Design review of a minibinder against a Micrococcaceae protein-tyrosine-phosphatase

The target is a protein-tyrosine-phosphatase from Micrococcaceae, a type of enzyme that removes phosphate from phosphotyrosine. The site is mostly loops, with some charged helical residues.

Target sequence: MYRVAAVCTGNICRSPIAEFMLAEAVEEAGLSDHVSVESFAVSAYEEGNPMDRRARSWLVDNEVGEREDIDAHISRPITAQALEGLSLALALDVEHLAELRALAEGFPDDPANNPTIRLIGSFNPELETASPEEQGIYDPWYGGPEDFDKVSEMIRACVPGVIEFIRHELAARAVLDVE

Starting binder, 94 residues: SREERERRVREAYERVLRIVRRLGLEVESIERPPEIIFLVLARRGDEVIRVRGRIRVKDGEIQYGAALDDEGGRLVTPEELEEVLREAKRRIER

Predicted starting complex, target first:
């Protein structure tokens, strides 16, 4: 199983939106039997809380994900064990990226099994030459519905690149398994 | 600098603590540099109303955020933050 997770600060705004978009794209790509998608927080502050109502509204209004699954979402902080079990960890901004990389510093030198850790914005083709800060997805928590629209469109622009990366990774794993 | 931003946020949080203390409410905070995240509780028996708050420096300015109960977060001034806390108190008392 190729395990993907999106990670932001609280796991109630950005990373749940990314999770549901990616899960839908994985299904549309026919990859659901081989790829799982989840999300985590870098902080325990929101642990046990549901998705932010504005993130929920955006997903429902845009018909992304099933309502049952959206309403079942619970914020949970990422652990070293959870990160080590991922194939791909998608940081929503540079602060999340730095925290995930710090958490991974204790992992054994095992590149075939260690997660790939990248900014989700690095998969947006229009940001190919942009700085890591420009590739970040800003925190909409302080904003209104228009900020959730904007953040969600920024995430949507990354989704095809993530799916293509996953396809290449699955193909590479198939070659290694034969050998 | 990061250290200066953290000091400014901590100083802003002291203002919040004075308001919370004046209103007789409970507060818990978690520092998440470059911001502070905090939770204010209004209690009556088993009933609790929560205000989730945040403080950060953005573009050189102190910003406060607040979310009353299950409402979404929004930018607030310190005066608006006090109004949110007073509203939580009014709701729990009625």
């Amino acid at each position: 199983m190729y395990r993907v997770a999106a990670v932001c600060t609280g796991n109630i705004c950005r990373s749940p939106i990314a999770e549901f978009m990616l899960a839908e794209a994985v299904e549309e790509a026919g990859l659901s039997d081989h790829v799982s998608v989840e999300s985590f927080a870098v902080s325990a502050y929101e642990e046990g809380n549901p998705m932010d109502r504005r993130a929920r509204s955006w997903l429902v209004d845009n018909e992304v994900g099933e309502r049952e699954d959206i309403d079942a979402h619970i914020s949970r902080p990422i652990t070293a064990q959870a990160l080590e079990g991922l194939s791909l960890a998608l940081a929503l901004d540079v602060e999340h990226l730095a925290e995930l990389r710090a958490l991974a510093e204790g992992f054994p030198d095992d590149p075939a099994n260690n997660p790939t850790i990248r900014l989700i914005g690095s998969f947006n083709p229009e940001l190919e030459t942009a700085s890591p800060e420009e590739q970040g997805i800003y925190d909409p928590w302080y904003g209104g519905p228009e900020d959730f629209d904007k953040v969600s469109e920024m995430i949507r622009a990354c989704v095809p690149g993530v799916i293509e990366f996953i396809r290449h990774e699955l193909a590479a794993r198939a070659v290694l398994d034969v050998e | 600098s990061r250290e200066e931003r953290e000091r400014r946020v901590r100083e802003a949080y002291e203002r919040v603590l004075r308001i919370v203390r004046r209103l007789g409410l409970e507060v818990e905070s978690i520092e998440r540099p470059p911001e502070i995240i905090f939770l204010v509780l209004a209690r009556r028996g088993d009933e609790v109303i929560r205000v989730r708050g945040r403080i950060r420096v953005k573009d050189g300015e102190i910003q406060y955020g607040a979310a009353l109960d299950d409402e979404g977060g929004r930018l607030v001034t310190p005066e608006e933050l006090e109004e949110v806390l007073r509203e939580a108190k009014r709701r729990i008392e009625r």

One target loop carries Ser43, Tyr45 and Glu46, and another carries Asp139, Trp141 and Tyr142. Target helices add Arg53, Arg54, Glu95 and Glu99. The binder meets this surface with four strands and their adjoining loops. All structures and effects on binding here come from computation rather than experiment. Each variant is made from the best design so far and compared with it, and residues belong to the binder unless identified as the target's.

1. With Arg52Glu, Arg54Glu and Asp70Glu, predicted binding goes down sharply. The original residues form salt bridges with target Glu46, Asp139 and Arg53, respectively. The variant cannot be placed reliably, but the two charge reversals probably turn attraction into repulsion.

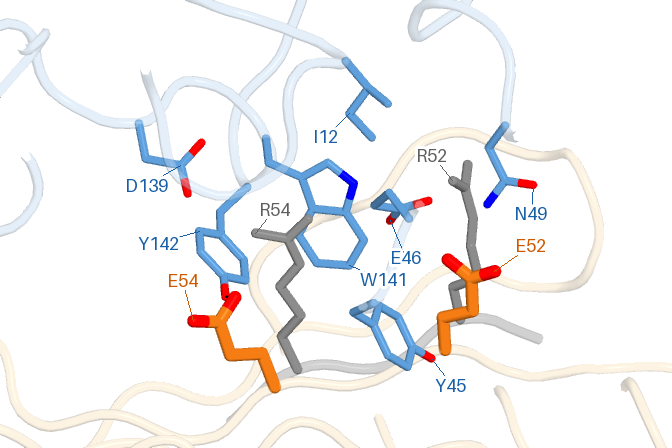
Arg54Glu and Arg52Glu are shown near target Glu46 and Asp139, with old side chains gray, new ones orange and target residues blue. These views use one predicted model apiece and draw its polar contacts as dashes; the text follows the consensus of the predictions, so the two can differ.

2. Per the model, binding after Arg56Gln and Arg74Phe moves downward. Arg56 originally rests against target Tyr142, while Arg74 only grazes target Trp141 and Tyr142. Losing an arginine against an aromatic ring may be the cost, though there is no dependable structure to confirm it.

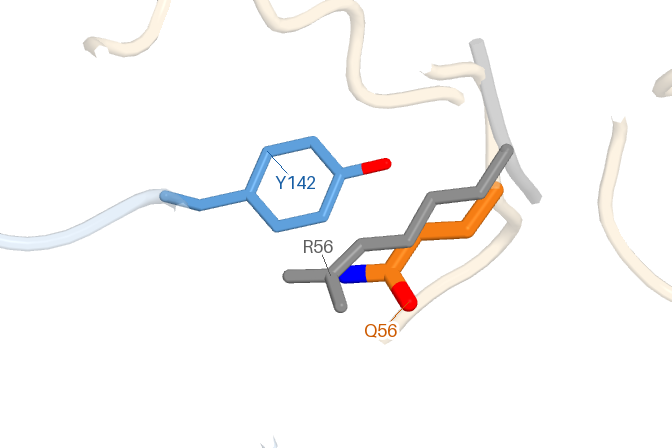
Arg56Gln is shown beside target Tyr142.

3. Tyr64Pro and Asp70Lys give what is predicted to be a much looser binder, with an uncertain placement. Tyr64 has little contact to lose, but proline can disrupt its strand. Lysine puts a positive charge where Asp70 pairs with target Arg53, so either mutation could be responsible.

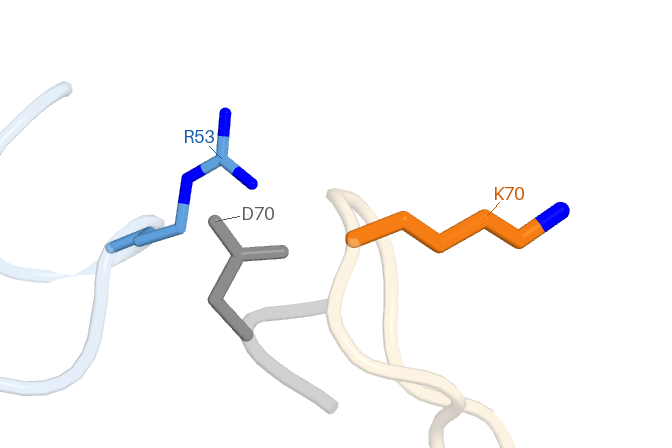
Asp70Lys is shown near target Arg53, with the variant laid onto the earlier design's pose.

4. Ile37Leu and Leu39Met make the design bind better in the model, and both are carried forward. Position 37 stays against target Tyr45, and Met39 reaches that ring where Leu39 has no lasting contact. The same tyrosine gains packing from Arg52 and a backbone hydrogen bond from Gly53, although Asp70 stops packing against target Arg53. The two hydrophobic mutations together seem to enclose the ring more fully.

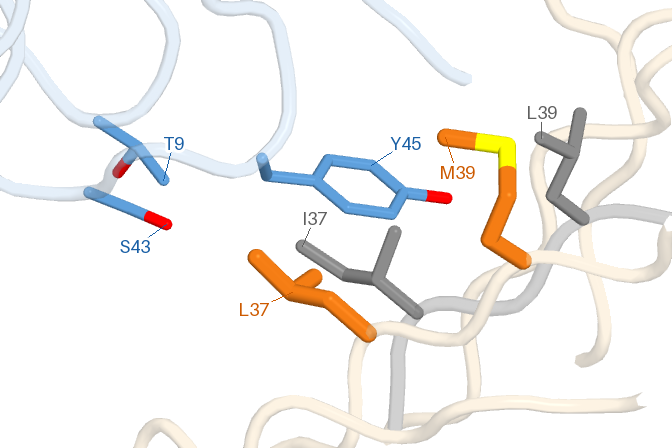
Ile37Leu and Leu39Met are shown with target Thr9, Ser43 and Tyr45.

5. With Ile30Val and Arg56Tyr, expected binding falls steeply. Beforehand, Ile30 lies against target Tyr45 and Arg56 against target Tyr142. Valine has less reach, and tyrosine lacks arginine's charge and flexibility, but without a trustworthy pose these remain possible reasons only.

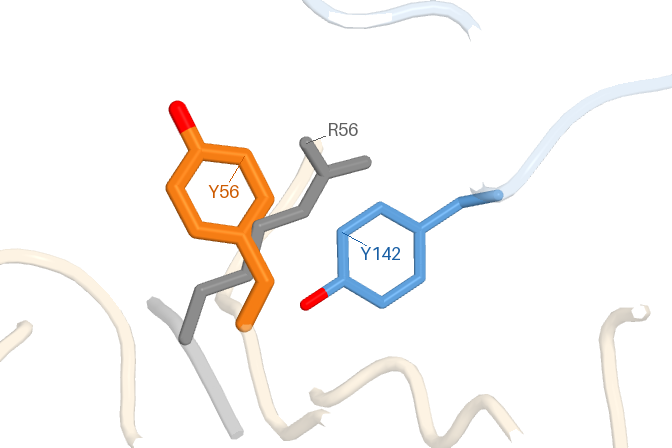
Arg56Tyr is shown beside target Tyr142.

6. After Leu37Lys and Phe38Tyr, modelled binding moves downward. Both positions keep their contacts with target Tyr45, packing at 37 and a backbone hydrogen bond at 38. However, Arg52 leaves that ring, and Arg32 loses its packing against target Thr9 and its salt bridge to target Glu99. A charge at position 37 may unsettle the surrounding fit.

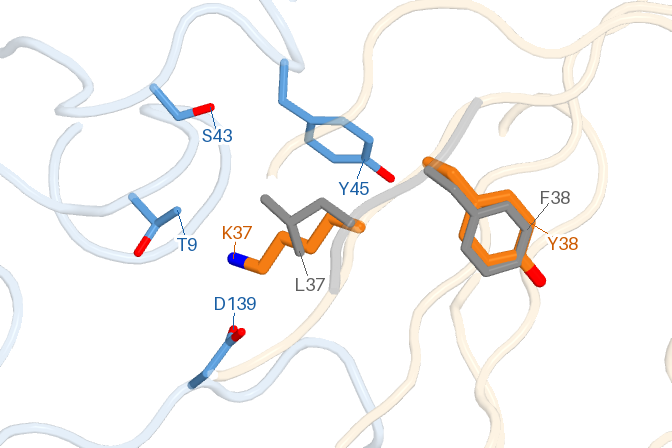
Leu37Lys and Phe38Tyr are shown with target Thr9, Ser43, Tyr45 and Asp139.

7. Leu37Phe, Phe38His and Arg54Lys yield a far looser binder by prediction. Positions 37 and 38 both let go of target Tyr45, and Ile30 and Arg32 lose their contacts too. Lys54 retains the salt bridge to target Asp139 and, along with Ile36, picks up target Tyr45. The damage therefore seems likelier to come from the second strand, where phenylalanine may be too bulky at 37.

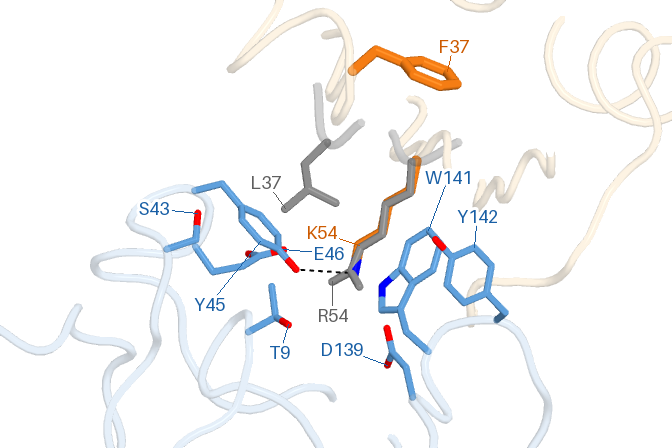
Arg54Lys and Leu37Phe are shown with target Tyr45, Asp139, Trp141 and Tyr142.

8. Pro33Arg makes the design bind better in the calculation and is kept. The proline only brushes target Glu95, and the arginine has equally faint contact with target Ser43 and Glu99. Nearby, Glu31 gains a hydrogen bond to target Ser43 and Pro34 settles against target Glu95, while Ile30 and Arg32 give up their contacts. Replacing the rigid proline probably lets this loop reseat.

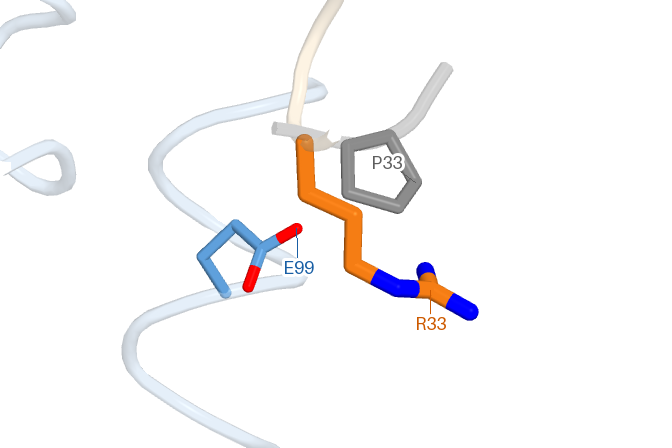
Pro33Arg is shown near target Glu99, with the old binder laid onto the new pose.

9. With Glu31Tyr, Leu37Glu and Gly72Glu, predicted binding drops a long way. Tyr31 finds new contacts, including a hydrogen bond to target Glu99, but forfeits those that Glu31 makes to target Ser43 and the backbone of target Ala44 and Tyr45. Glu37 hydrogen-bonds to target Tyr45 yet brings a negative charge close to target Asp139. These costs plausibly outweigh the new packing of Glu72 against target Arg54.

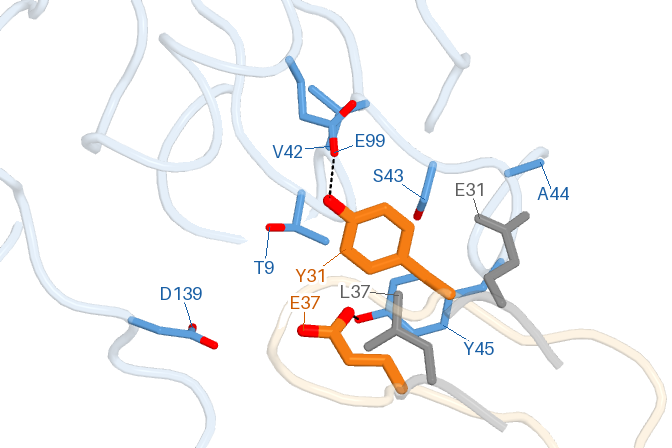
Glu31Tyr and Leu37Glu are shown with target Ser43, Ala44, Tyr45, Glu99 and Asp139.

10. According to the model, Leu37Asp and Ala66Gly send binding sharply downward. Asp37 still meets target Tyr45, and position 66 remains marginal to target Trp141, but Glu31 loses its hydrogen bond to target Ser43 and Pro34 leaves target Glu95. Aspartate is probably a poor partner for the ring, and glycine may loosen the fourth strand.

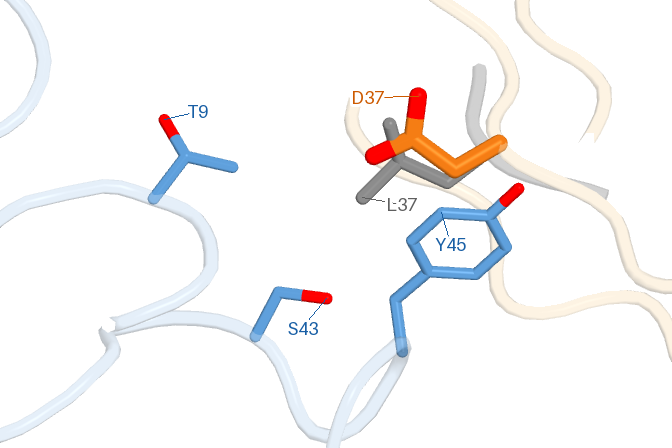
Leu37Asp is shown with target Thr9, Ser43 and Tyr45.

11. Ile19Val, Gly72Pro and Leu75Ala produce a binder predicted to be tighter, and all three are retained. Pro72 lies against target Arg53 and Arg54, whereas glycine hardly reaches the latter. Ala75 keeps the backbone hydrogen bond to target Tyr142 but loses leucine's packing there, as Gln63 comes against that tyrosine. Position 19 stays off the interface. Proline's added surface and stiffness are a plausible explanation, though its effect is not isolated.

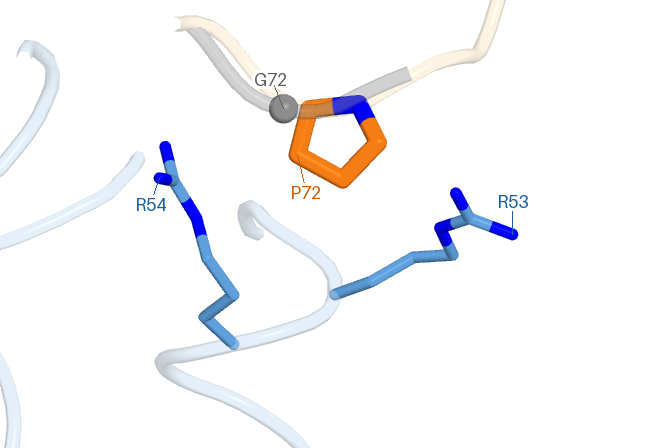
Gly72Pro is shown with target Arg53 and Arg54.

12. Glu31Gln, Gly65Ala and Ala66Tyr make the design bind far worse in the model, with no reliable placement. Neutral glutamine may weaken the hydrogen bonds from Glu31 to target Ser43, Ala44 and Tyr45. Gly65 and Ala66 just skim target Trp141, so larger residues could also crowd it.

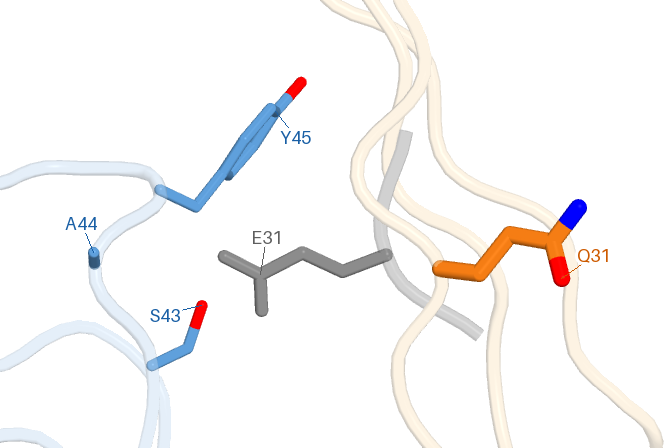
Glu31Gln is shown with target Ser43, Ala44 and Tyr45.

13. With Arg54Lys and Arg56Ile, computed binding goes down. Lys54 stays against target Trp141 and Tyr142 and adds target Tyr45, but here lacks the salt bridge to target Asp139. Ile56 retains little of arginine's contact with target Tyr142. Since lysine does form the bridge in variant 7, it may simply hold it less dependably than arginine.

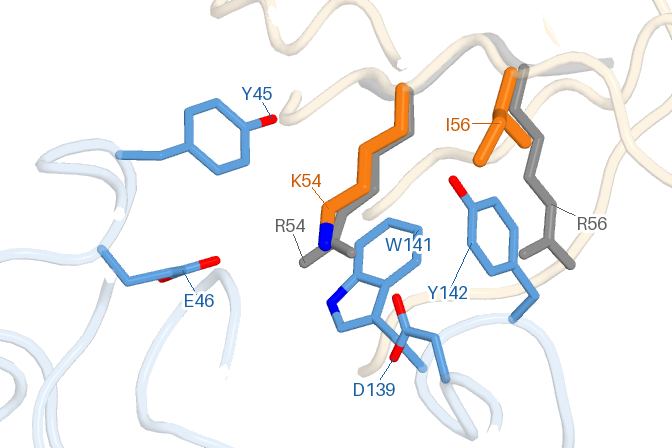
Arg54Lys and Arg56Ile are shown with target Tyr45, Asp139, Trp141 and Tyr142.

14. After Glu35Lys, Arg54Phe and Ala66Ile, predicted binding moves far downward, and the pose is unresolved. Glu35 and Ala66 have only glancing contacts beforehand, whereas Arg54 pairs with target Asp139 and lies against target Trp141 and Tyr142. Phenylalanine cannot supply that charge, which makes it the leading suspect.

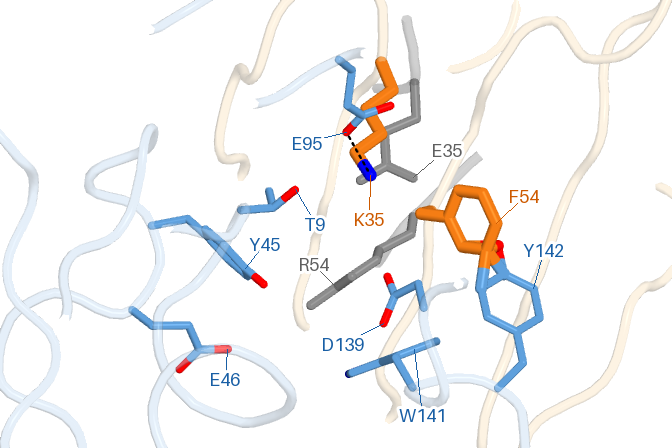
Arg54Phe and Glu35Lys are shown with target Thr9, Asp139, Trp141 and Tyr142.

15. Pro34Arg gives a binder expected to be about as tight as the best design so far, and it is not adopted. Both residues rest against target Glu95. Arginine shows no salt bridge despite the opposite charges, which may explain why it adds nothing.

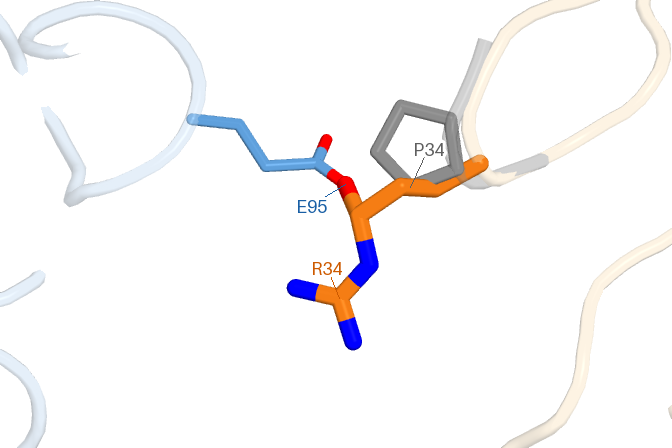
Pro34Arg is shown beside target Glu95.

16. Leu37Pro and Phe38Ala are predicted to make the design bind much worse. Pro37 still touches target Tyr45, but position 38 loses its backbone hydrogen bond to that residue, and Glu35 approaches the like-charged target Glu95. Alanine could make the same backbone bond, so distortion of the strand by proline is a reasonable inference.

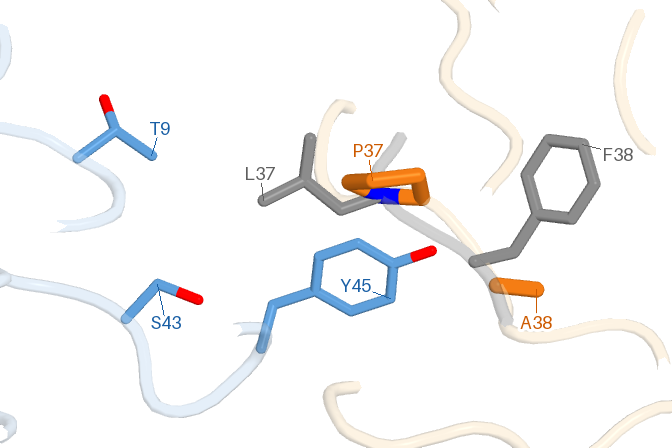
Leu37Pro and Phe38Ala are shown with target Thr9, Ser43 and Tyr45.

17. With Pro72Trp, Gly73Leu and Arg74Phe, modelled binding falls sharply. Position 72 trades target Arg53 and Arg54 for target Trp141, and Leu73 loses glycine's backbone hydrogen bond to target Arg54. Phe74 gains packing against target Tyr142, but Ala75 loses its hydrogen bond there and Ala67 leaves target Trp141. The bulky hydrophobic residues appear to displace the loop.

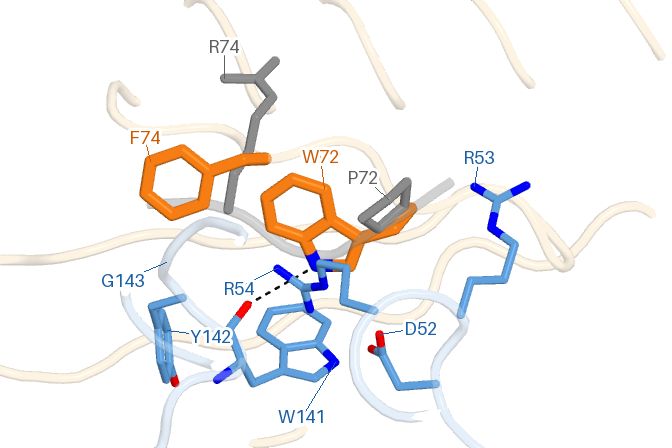
Pro72Trp and Arg74Phe are shown with target Arg53, Arg54, Trp141 and Tyr142.

18. Per the model, binding after Val48Ile moves neither up nor down appreciably, and valine stays. Neither residue makes sustained contact with the target from this third-strand position, consistent with a neutral, conservative swap.

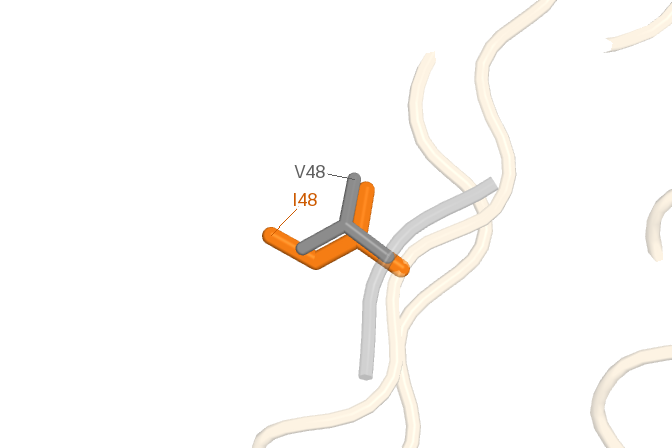
Val48Ile is shown with no target residue close enough to draw.

The best design overall is variant 11, which carries Ile19Val, Pro33Arg, Ile37Leu, Leu39Met, Gly72Pro and Leu75Ala. It is predicted to bind far better than the starting design. Its interface is modelled with confidence, and in this structure Arg33 forms a salt bridge with target Glu99.

Final sequence: SREERERRVREAYERVLRVVRRLGLEVESIERRPEILFMVLARRGDEVIRVRGRIRVKDGEIQYGAALDDEPGRAVTPEELEEVLREAKRRIER

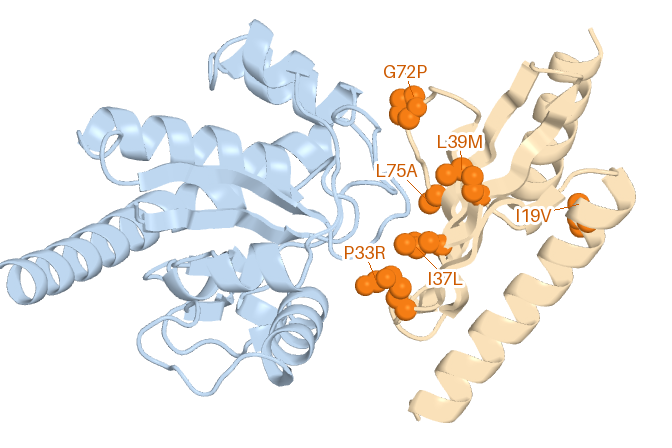
The whole final complex is shown with the target pale blue, the binder pale orange and side chains that differ from the start as orange spheres.

The predictions favor a binder that surrounds target Tyr45 with flexible hydrophobic side chains, Leu37 and Met39, supported by backbone hydrogen bonds from Phe38 and Gly53. They favor arginine at 52 and 54 to pair with target Glu46 and Asp139, and at 56 to lie against target Tyr142. Glu31 supplies hydrogen bonds around target Ser43, and arginine is preferred to proline at 33. Compact residues suit the remaining surface: Ala67 against target Trp141, Pro72 and Gly73 by the target's arginines, and Ala75 bonded to the backbone of target Tyr142. Positions 34 and 48 each tolerate the one substitution tried.

The predictions disfavor acids at 52 and 54, lysine at 70, charged or aromatic residues at 37, proline within the strands, and bulk at 66 or across 72 and 73. These cautions all come from variants with several mutations, so they are firmer for the combinations than for any single position.